User: The target is a bacterial NADPH-flavin oxidoreductase.

Target sequence: MLKTLIQNNRSYRRFYQDVPITREQLREWVDLARLSASAANRQPLKFALSAEPERNARIFACLGWAAYLPEWGGPAEGERPAAYIVILKDRQISANADVDSGIAAQSILLGAVEAGFGGCILASVDRKTLRTELALPDHLEILLVIALGKPRETVVIEPVGEDGDIRYWRDAEGVHHVPKRALDALIFSA

Starting minibinder: MVEVKVEEYPLYDIVEIKKGKRVVRLVVEYDKKRDVYFVYLAEKTEKDIIINVDGRELSPIPTPDDPGVPLSKEELEELIEKVKELV

Modelled complex:
């Protein structure tokens, strides 16, 4: 069960945009992040939620997509995310929340996958514009944007090839390929 | 005096741009197949140092979708000069 959720938790970049995600679902997935581990239990994260199309469009305009696919400008209208969760750090609580943000993002995404959705973690963000859009107070810092929707693409895991290249790529059929290093290559044996 | 130091690794370089205690460390990954340099921050900068490229702020938090900002060699050189002015 857990391994299947992990295997299905791909970075999806195209979605059925007309399949909605509700604010209540976003709250349920943030609850998973809330229950997850936090450095020294400081719990420094805040979350901004968006499920409404007009606000989603303004958030989308702030995002960069798929840097290894430079000829692709991101998902077209109709294939864009149905919702977003913006992960914020409260600077009044902690100076650093990078590890927390990764744990929270994974918990959110696994919750979405379990419910039949999927997403992508984005850090290429016009933070000045997004800060204004979200009306953020000075002490809240944008860390990551989680894009969410019903996946409209095929993503496959495959072994790293002979050239050692780990960069994701998209084939002629539009299938997204994610090379993964061998398990034994990751395990250090002293 | 602004100092620029390059630390080379097999798959990326660290470009350190420093003036006294103010430092920016860029991670630079050259993609030979695309002839493109992917650039992101190695670590957070001081909060008054904000580096924007194409309207996007550089981040020390790489994600599955964001291996860094893709730059030509000329654009990378321009970025380094811009960072020298910020430190």
């Amino acid at each position: 069960m857990l391994k299947t959720l992990i295997q299905n938790n791909r970075s999806y970049r195209r979605f059925y945009q007309d399949v909605p995600i509700t604010r209540e679902q976003l709250r349920e997935w943030v609850d998973l992040a809330r229950l997850s581990a936090s450095a020294a239990n400081r719990q420094p994260l805040k979350f901004a939620l968006s499920a409404e199309p007009e606000r989603n469009a303004r958030i989308f305009a702030c995002l960069g997509w798929a840097a290894y696919l430079p000829e692709w400008g991101g998902p077209a209208e109709g294939e864009r995310p149905a919702a977003y969760i913006v992960i914020l750090k409260d600077r009044q609580i902690s100076a650093n929340a990078d590890v927390d943000s990764g744990i929270a993002a994974q918990s959110i995404l696994l919750g979405a996958v379990e419910a039949g959705f999927g997403g992508c973690i984005l850090a290429s963000v016009d933070r000045k514009t997004l800060r204004t859009e979200l009306a953020l107070p000075d002490h809240l810092e944008i860390l990551l944007v989680i894009a969410l929707g019903k996946p409209r693409e095929t993503v496959v895991i495959e072994p790293v090839g002979e050239d050692g290249d780990i960069r994701y790529w998209r084939d002629a059929e539009g299938v997204h390929h994610v090379p993964k290093r061998a398990l034994d290559a990751l395990i250090f044996s002293a | 005096m602004v100092e620029v130091k390059v630390e080379e690794y097999p798959l990326y370089d660290i470009v350190e741009i420093k003036k006294g205690k103010r430092v920016v460390r860029l991670v630079v990954e050259y993609d030979k197949k695309r002839d493109v340099y992917f650039v992101y921050l190695a670590e957070k900068t001081e909060k008054d140092i904000i580096i924007n490229v194409d309207g996007r702020e550089l981040s020390p938090i790489p994600t599955p979708d964001d291996p860094g900002v893709p730059l030509s060699k000329e654009e990378l050189e321009e970025l380094i000069e811009k960072v020298k002015e910020l430190v």

All structures and binding changes here come from computational predictions, with nothing measured experimentally.

What happens with lysine in place of the binder's Asp31?

Expert: This mutant is predicted to bind worse. Asp31, on the binder's third strand, forms a salt bridge with the target's Arg167. Lysine puts a positive charge beside that arginine, and repulsion may be why no reliable complex emerges. The starting sequence remains the working design.

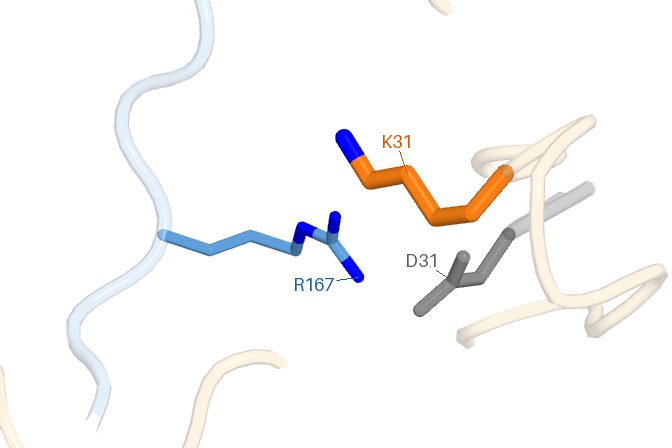
Lysine in place of Asp31 near target Arg167, with the old side chain gray, the new one orange and target residues blue. Dashes in these pictures mark polar contacts in a single prediction; only those that persist from model to model count as bonds in the text.

User: What about tryptophan in place of Asp31, leucine in place of Ile61 and glutamate in place of Pro64?

Expert: Together they are expected to enhance affinity, and this becomes the working design. Trp31 gives up the salt bridge but lies against the target's Tyr68 and Arg167, both good partners for an aromatic ring. In the binder's loop, Leu61 keeps isoleucine's contact with target Asp98 and also reaches the hydrophobic Leu143 and Leu144. Glu64 trades proline's contact with target Ile121 for a hydrogen bond to Ser11 and a salt bridge with Lys180. Binder Lys33 loses its salt bridges along the way. No single replacement can be credited.

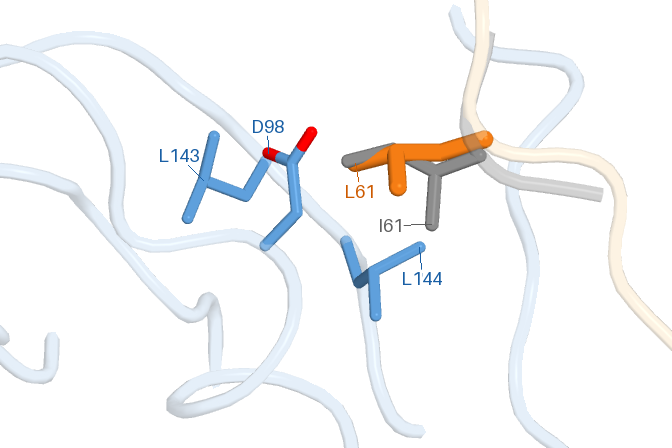
Leucine in place of Ile61, with target Asp98, Leu143 and Leu144.

User: And isoleucine in place of Leu61, tyrosine in place of Asp65 and proline in place of Asp66?

Expert: The predicted loss is large, with no dependable binding arrangement. In the working design, loop residue Asp65 pairs with the target's Arg13, while its backbone hydrogen-bonds to Ala67 and Tyr168. Binder Asp66 hydrogen-bonds to the backbone of target Ser124. Tyrosine removes a charge and proline constrains the loop, so either could be responsible.

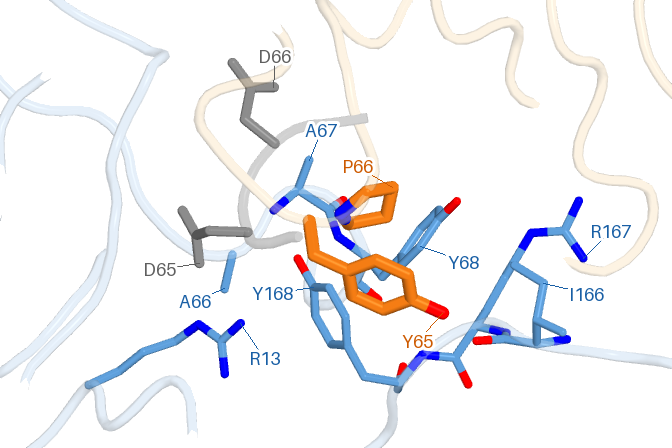
Tyrosine in place of Asp65 and proline in place of Asp66, laid onto the earlier pose near target Arg13, Ala66, Ala67 and Tyr168.

User: How about asparagine in place of Trp31, tyrosine in place of Arg56 and proline in place of Leu61?

Expert: This mutant is predicted to bind far worse, and its placement is uncertain. Asparagine lacks Trp31's broad ring, and proline probably cannot reach the target leucines as Leu61 does. Arg56, in the binder's loop, touches target Val125 in the working design, but its replacement cannot be judged separately here.

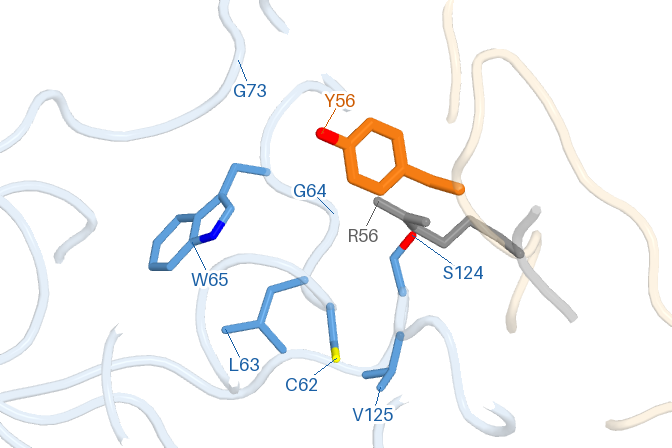
Tyrosine in place of Arg56, near target Leu63, Gly64, Ser124 and Val125.

User: What does tyrosine in place of Arg56 do alone?

Expert: It is predicted to boost binding, and it joins the working design. Where arginine touches just Val125, tyrosine spreads across the target's Leu63, Gly64, Ser124 and Val125. A flat ring seems to suit this uncharged patch. Next door, the backbone of binder Glu57 gains hydrogen bonds to target Val125 and Arg127. The previous mutant's loss therefore probably stems from position 31, position 61 or both.

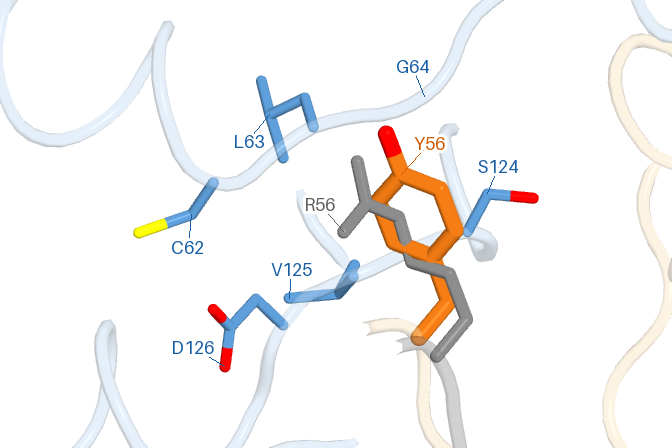
Tyrosine in place of Arg56, with target Leu63, Gly64, Ser124 and Val125.

User: Next, serine in place of Gly55, serine in place of Glu57 and arginine in place of Glu64?

Expert: These are expected to reduce affinity sharply, leaving no trustworthy complex. Arginine would bring a positive charge toward the target's Lys180, Glu64's salt-bridge partner. Serine shortens the side chain resting on target Arg127. Gly55 only grazes the target, though its flexibility could matter to the loop.

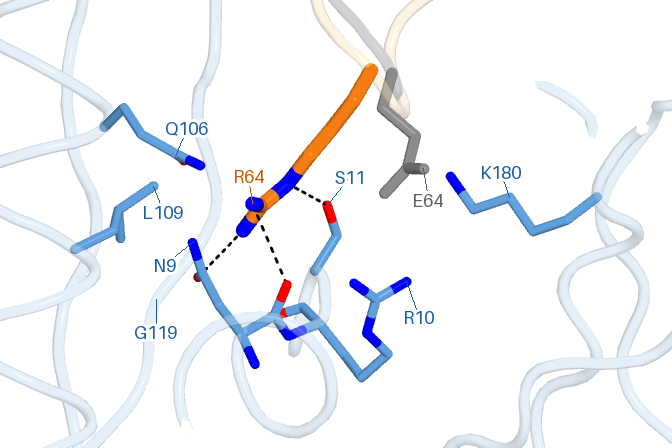
Arginine in place of Glu64, near target Arg10, Ser11 and Lys180.

User: What of aspartate in place of Ala42, arginine in place of Tyr56 and proline in place of Glu64?

Expert: The combination is predicted to be very harmful. Arg56 retains only the target's Gly64 from the patch tyrosine covers. Pro64 returns to target Ile121 but gives up the bonds to Ser11 and Lys180. Loop position 42 has no consistent target contact either way, so the two reversions are the likelier causes.

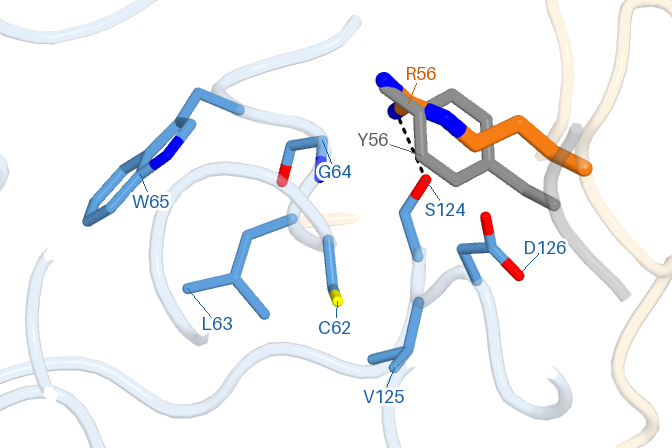
Arginine in place of Tyr56, with target Leu63, Gly64, Ser124 and Val125.

User: And histidine in place of Glu57, asparagine in place of Ser59 and phenylalanine in place of Leu61?

Expert: A large predicted loss follows, without a reliable pose. Histidine removes the negative charge beside the target's Arg127, which binder Ser59 only brushes. Phenylalanine is hydrophobic like Leu61, but may be too bulky for the space by target Asp98, Leu143 and Leu144.

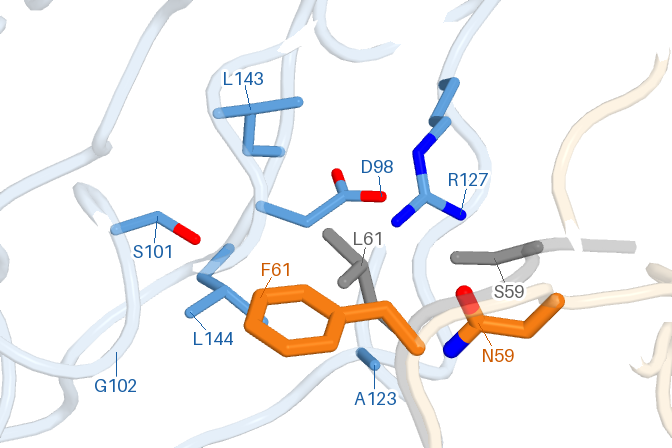
Phenylalanine in place of Leu61 and asparagine in place of Ser59, near target Asp98, Arg127, Leu143 and Leu144.

User: What about tryptophan in place of Lys44?

Expert: This one replacement is predicted to diminish binding greatly. In the working design, Lys44 reaches from a binder loop to form a salt bridge with the target's Glu141. Tryptophan cannot pair that way, and no convincing complex forms. The lost charge, the added bulk or both could explain it.

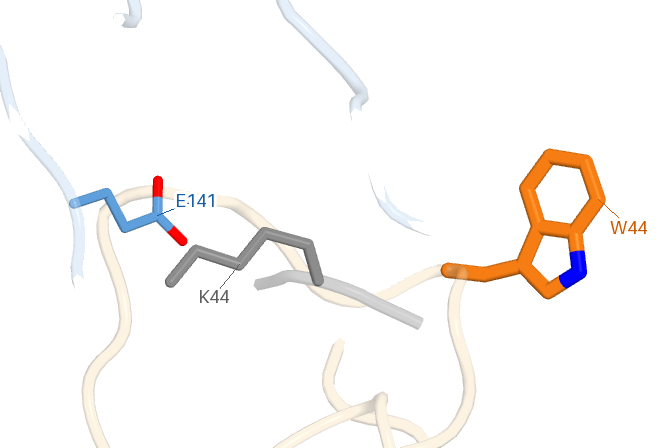
Tryptophan in place of Lys44, laid onto the earlier pose near target Glu141.

User: How do alanine in place of Phe38, aspartate in place of Glu57 and glutamate in place of Asp66 fare?

Expert: The mutant is predicted to bind much worse, although both acids keep their charge. Phe38, on the binder's fourth strand, rests against the target's Ala67 and Tyr68, and alanine loses that contact. Asp57 still touches target Arg127 but lacks the backbone hydrogen bond to it. Glu66 stays by target Ala123 and Ser124, with altered hydrogen bonding. Binder Glu64 also loses its salt bridge, so the damage may be spread over several sites.

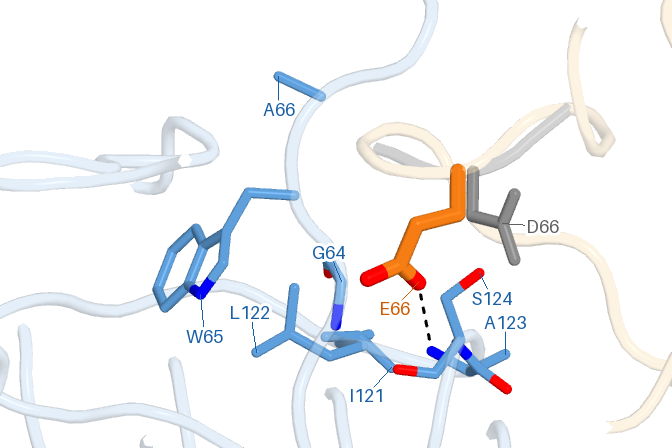
Glutamate in place of Asp66, with target Leu122, Ala123 and Ser124.

User: And tryptophan in place of Glu57, lysine in place of Pro60 and arginine in place of Leu61?

Expert: Affinity is expected to fall steeply, and the binder finds no clear position. Arg61 would push a charge against the target's Leu143 and Leu144, while Trp57 puts a bulky ring where an acid meets Arg127. Binder Pro60 hardly reaches target Asp98, but may help shape the loop.

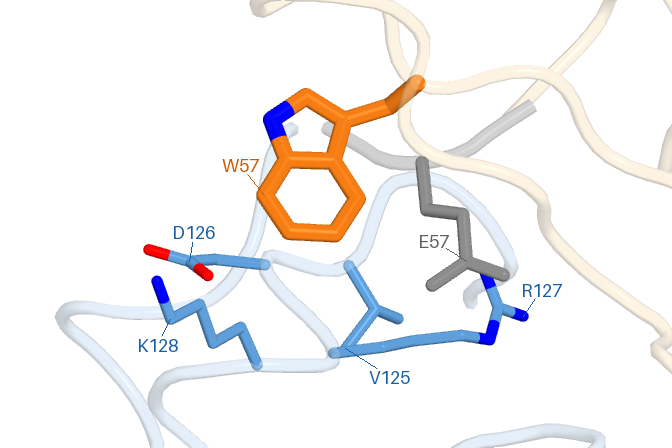
Tryptophan in place of Glu57, laid onto the earlier pose near target Val125, Asp126 and Arg127.

User: What about tyrosine in place of Phe38, asparagine in place of Asp54 and glutamine in place of Asp66?

Expert: This is a predicted gain, and the working design takes on all three. Tyr38 keeps the ring against the target's Ala67 and Tyr68 and adds a hydrogen bond to the Ala67 backbone. Gln66 still touches target Ala123 and hydrogen-bonds to Ser124, though no longer to its backbone, suggesting that a charge is unnecessary here. Loop position 54 makes no lasting target contact before or after. Which replacement matters most is unresolved.

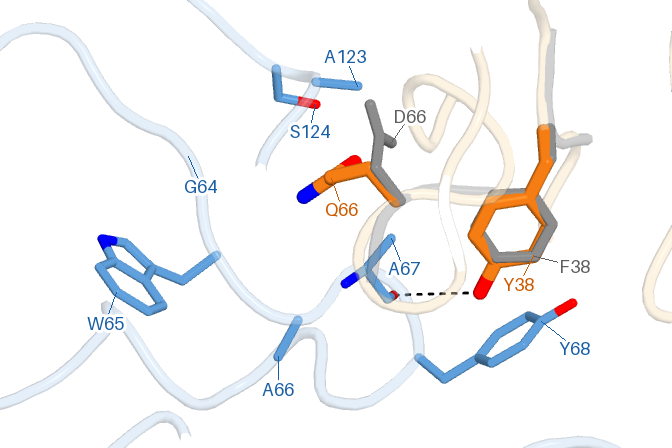
Glutamine in place of Asp66 and tyrosine in place of Phe38, with target Ala67, Tyr68, Ala123 and Ser124.

User: Then proline in place of Glu57, phenylalanine in place of Leu61 and glutamate in place of Thr63?

Expert: Binding is predicted to be far worse, with no credible pose. Loop residue Thr63 nestles against the target's Ile121 and hydrogen-bonds to its backbone, a fit that a longer, charged side chain may spoil. Proline lacks the backbone NH that position 57 may need to pair with target Val125, and Phe61 again risks crowding.

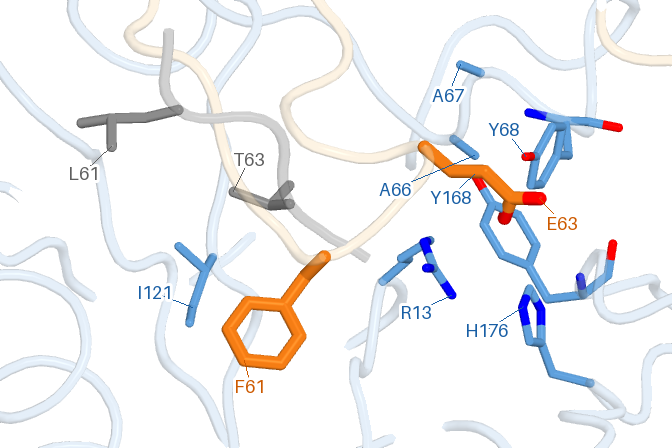
Glutamate in place of Thr63 and phenylalanine in place of Leu61, laid onto the earlier pose with target Arg13, Ile121 and Tyr168.

User: What happens with alanine in place of each of Lys44, Glu57 and Gln66?

Expert: Trimming them is predicted to be very harmful, and no well-defined complex remains. Alanine cannot supply the salt bridge to the target's Glu141, the long side chain against Arg127 or the side-chain hydrogen bond to Ser124. These polar contacts seem to matter collectively.

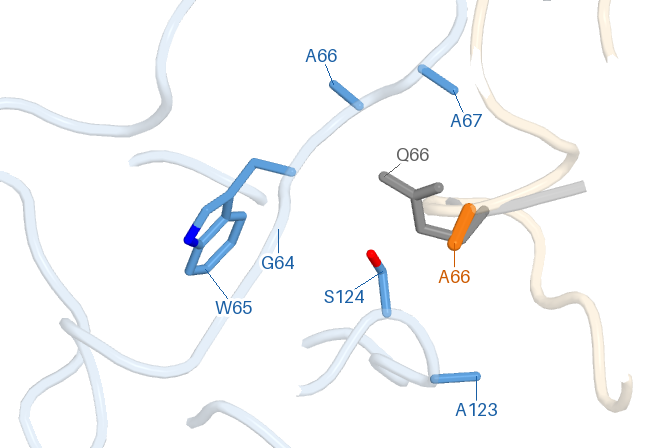
Alanine in place of Gln66, near target Ala123 and Ser124.

User: And glutamine in place of Glu29, arginine in place of Glu57 and phenylalanine in place of Leu61?

Expert: These are expected to reduce affinity greatly, leaving the pose uncertain. Glu29, on the third strand, only skims the target's Tyr68. Likelier causes are Arg57 facing the like charge of target Arg127, and the bulk of Phe61. That phenylalanine always comes with a change at position 57, so their effects cannot be separated.

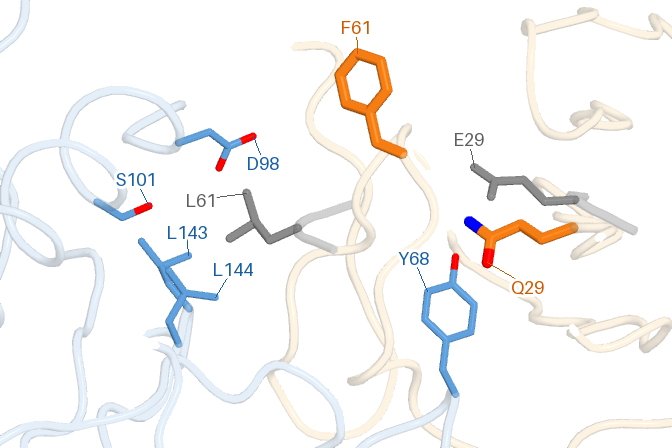
Phenylalanine in place of Leu61 and glutamine in place of Glu29, laid onto the earlier pose near target Tyr68, Asp98, Leu143 and Leu144.

User: What about leucine in place of Tyr38?

Expert: It is predicted to be harmless but no improvement, so the working design keeps tyrosine. Leucine still touches the target's Tyr68 but loses Ala67, including the hydrogen bond, while binder Trp31 gains contact with target Pro70. That bond appears dispensable, and a sizeable hydrophobic side chain may suffice.

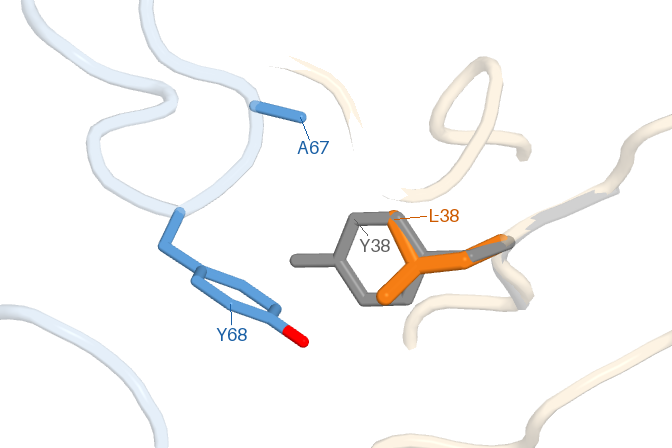
Leucine in place of Tyr38, with target Ala67 and Tyr68.

User: And methionine in place of Arg34, glutamate in place of Lys44 and leucine in place of Glu64?

Expert: The result is a large predicted loss, with no reliable complex. Glu44 would face the like charge of the target's Glu141, and Leu64 cannot make glutamate's hydrogen bond to target Ser11. Loop residue Arg34 merely brushes target Pro70, so it seems the least likely cause.

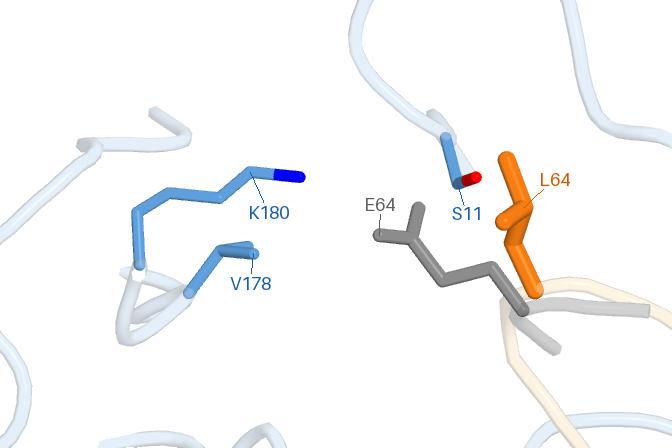
Leucine in place of Glu64, laid onto the earlier pose near target Ser11, Val178 and Lys180.

User: Which design comes out best, and what does this target want?

Expert: The best carries Trp31, Tyr38, Asn54, Tyr56, Leu61, Glu64 and Gln66. It is predicted to bind far better than the starting design, with a confidently modelled interface.

Final sequence: MVEVKVEEYPLYDIVEIKKGKRVVRLVVEYWKKRDVYYVYLAEKTEKDIIINVNGYELSPLPTEDQPGVPLSKEELEELIEKVKELV

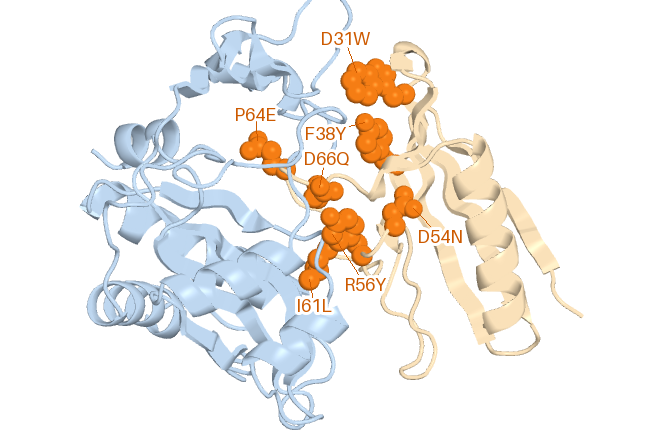
The final complex, with the target pale blue, the binder pale orange and side chains that differ from the start as orange spheres.

The predictions favor large or hydrophobic side chains at four binder positions. Tyrosine at 56, over the target's Leu63, Gly64, Ser124 and Val125, is the only gain shown in isolation. The others are tryptophan at 31 against target Tyr68 and Arg167, an aromatic ring or leucine at 38 against Tyr68, and leucine at 61 against Leu143 and Leu144.

Around these, they favor matched polar partners: binder Lys44 with target Glu141, Glu57 with Arg127, Thr63 with the Ile121 backbone, Glu64 with Ser11, Asp65 with Arg13, and Gln66 with Ser124. Most of that evidence comes from combined replacements, so it is less certain for any one position.

The clearest things to avoid are lysine at 31 and tryptophan at 44, each predicted to be harmful alone. More tentatively, the predictions disfavor charge reversals at 44, 57 and 64, phenylalanine or arginine at 61, new prolines in the binding loop, and trimming contact residues to alanine.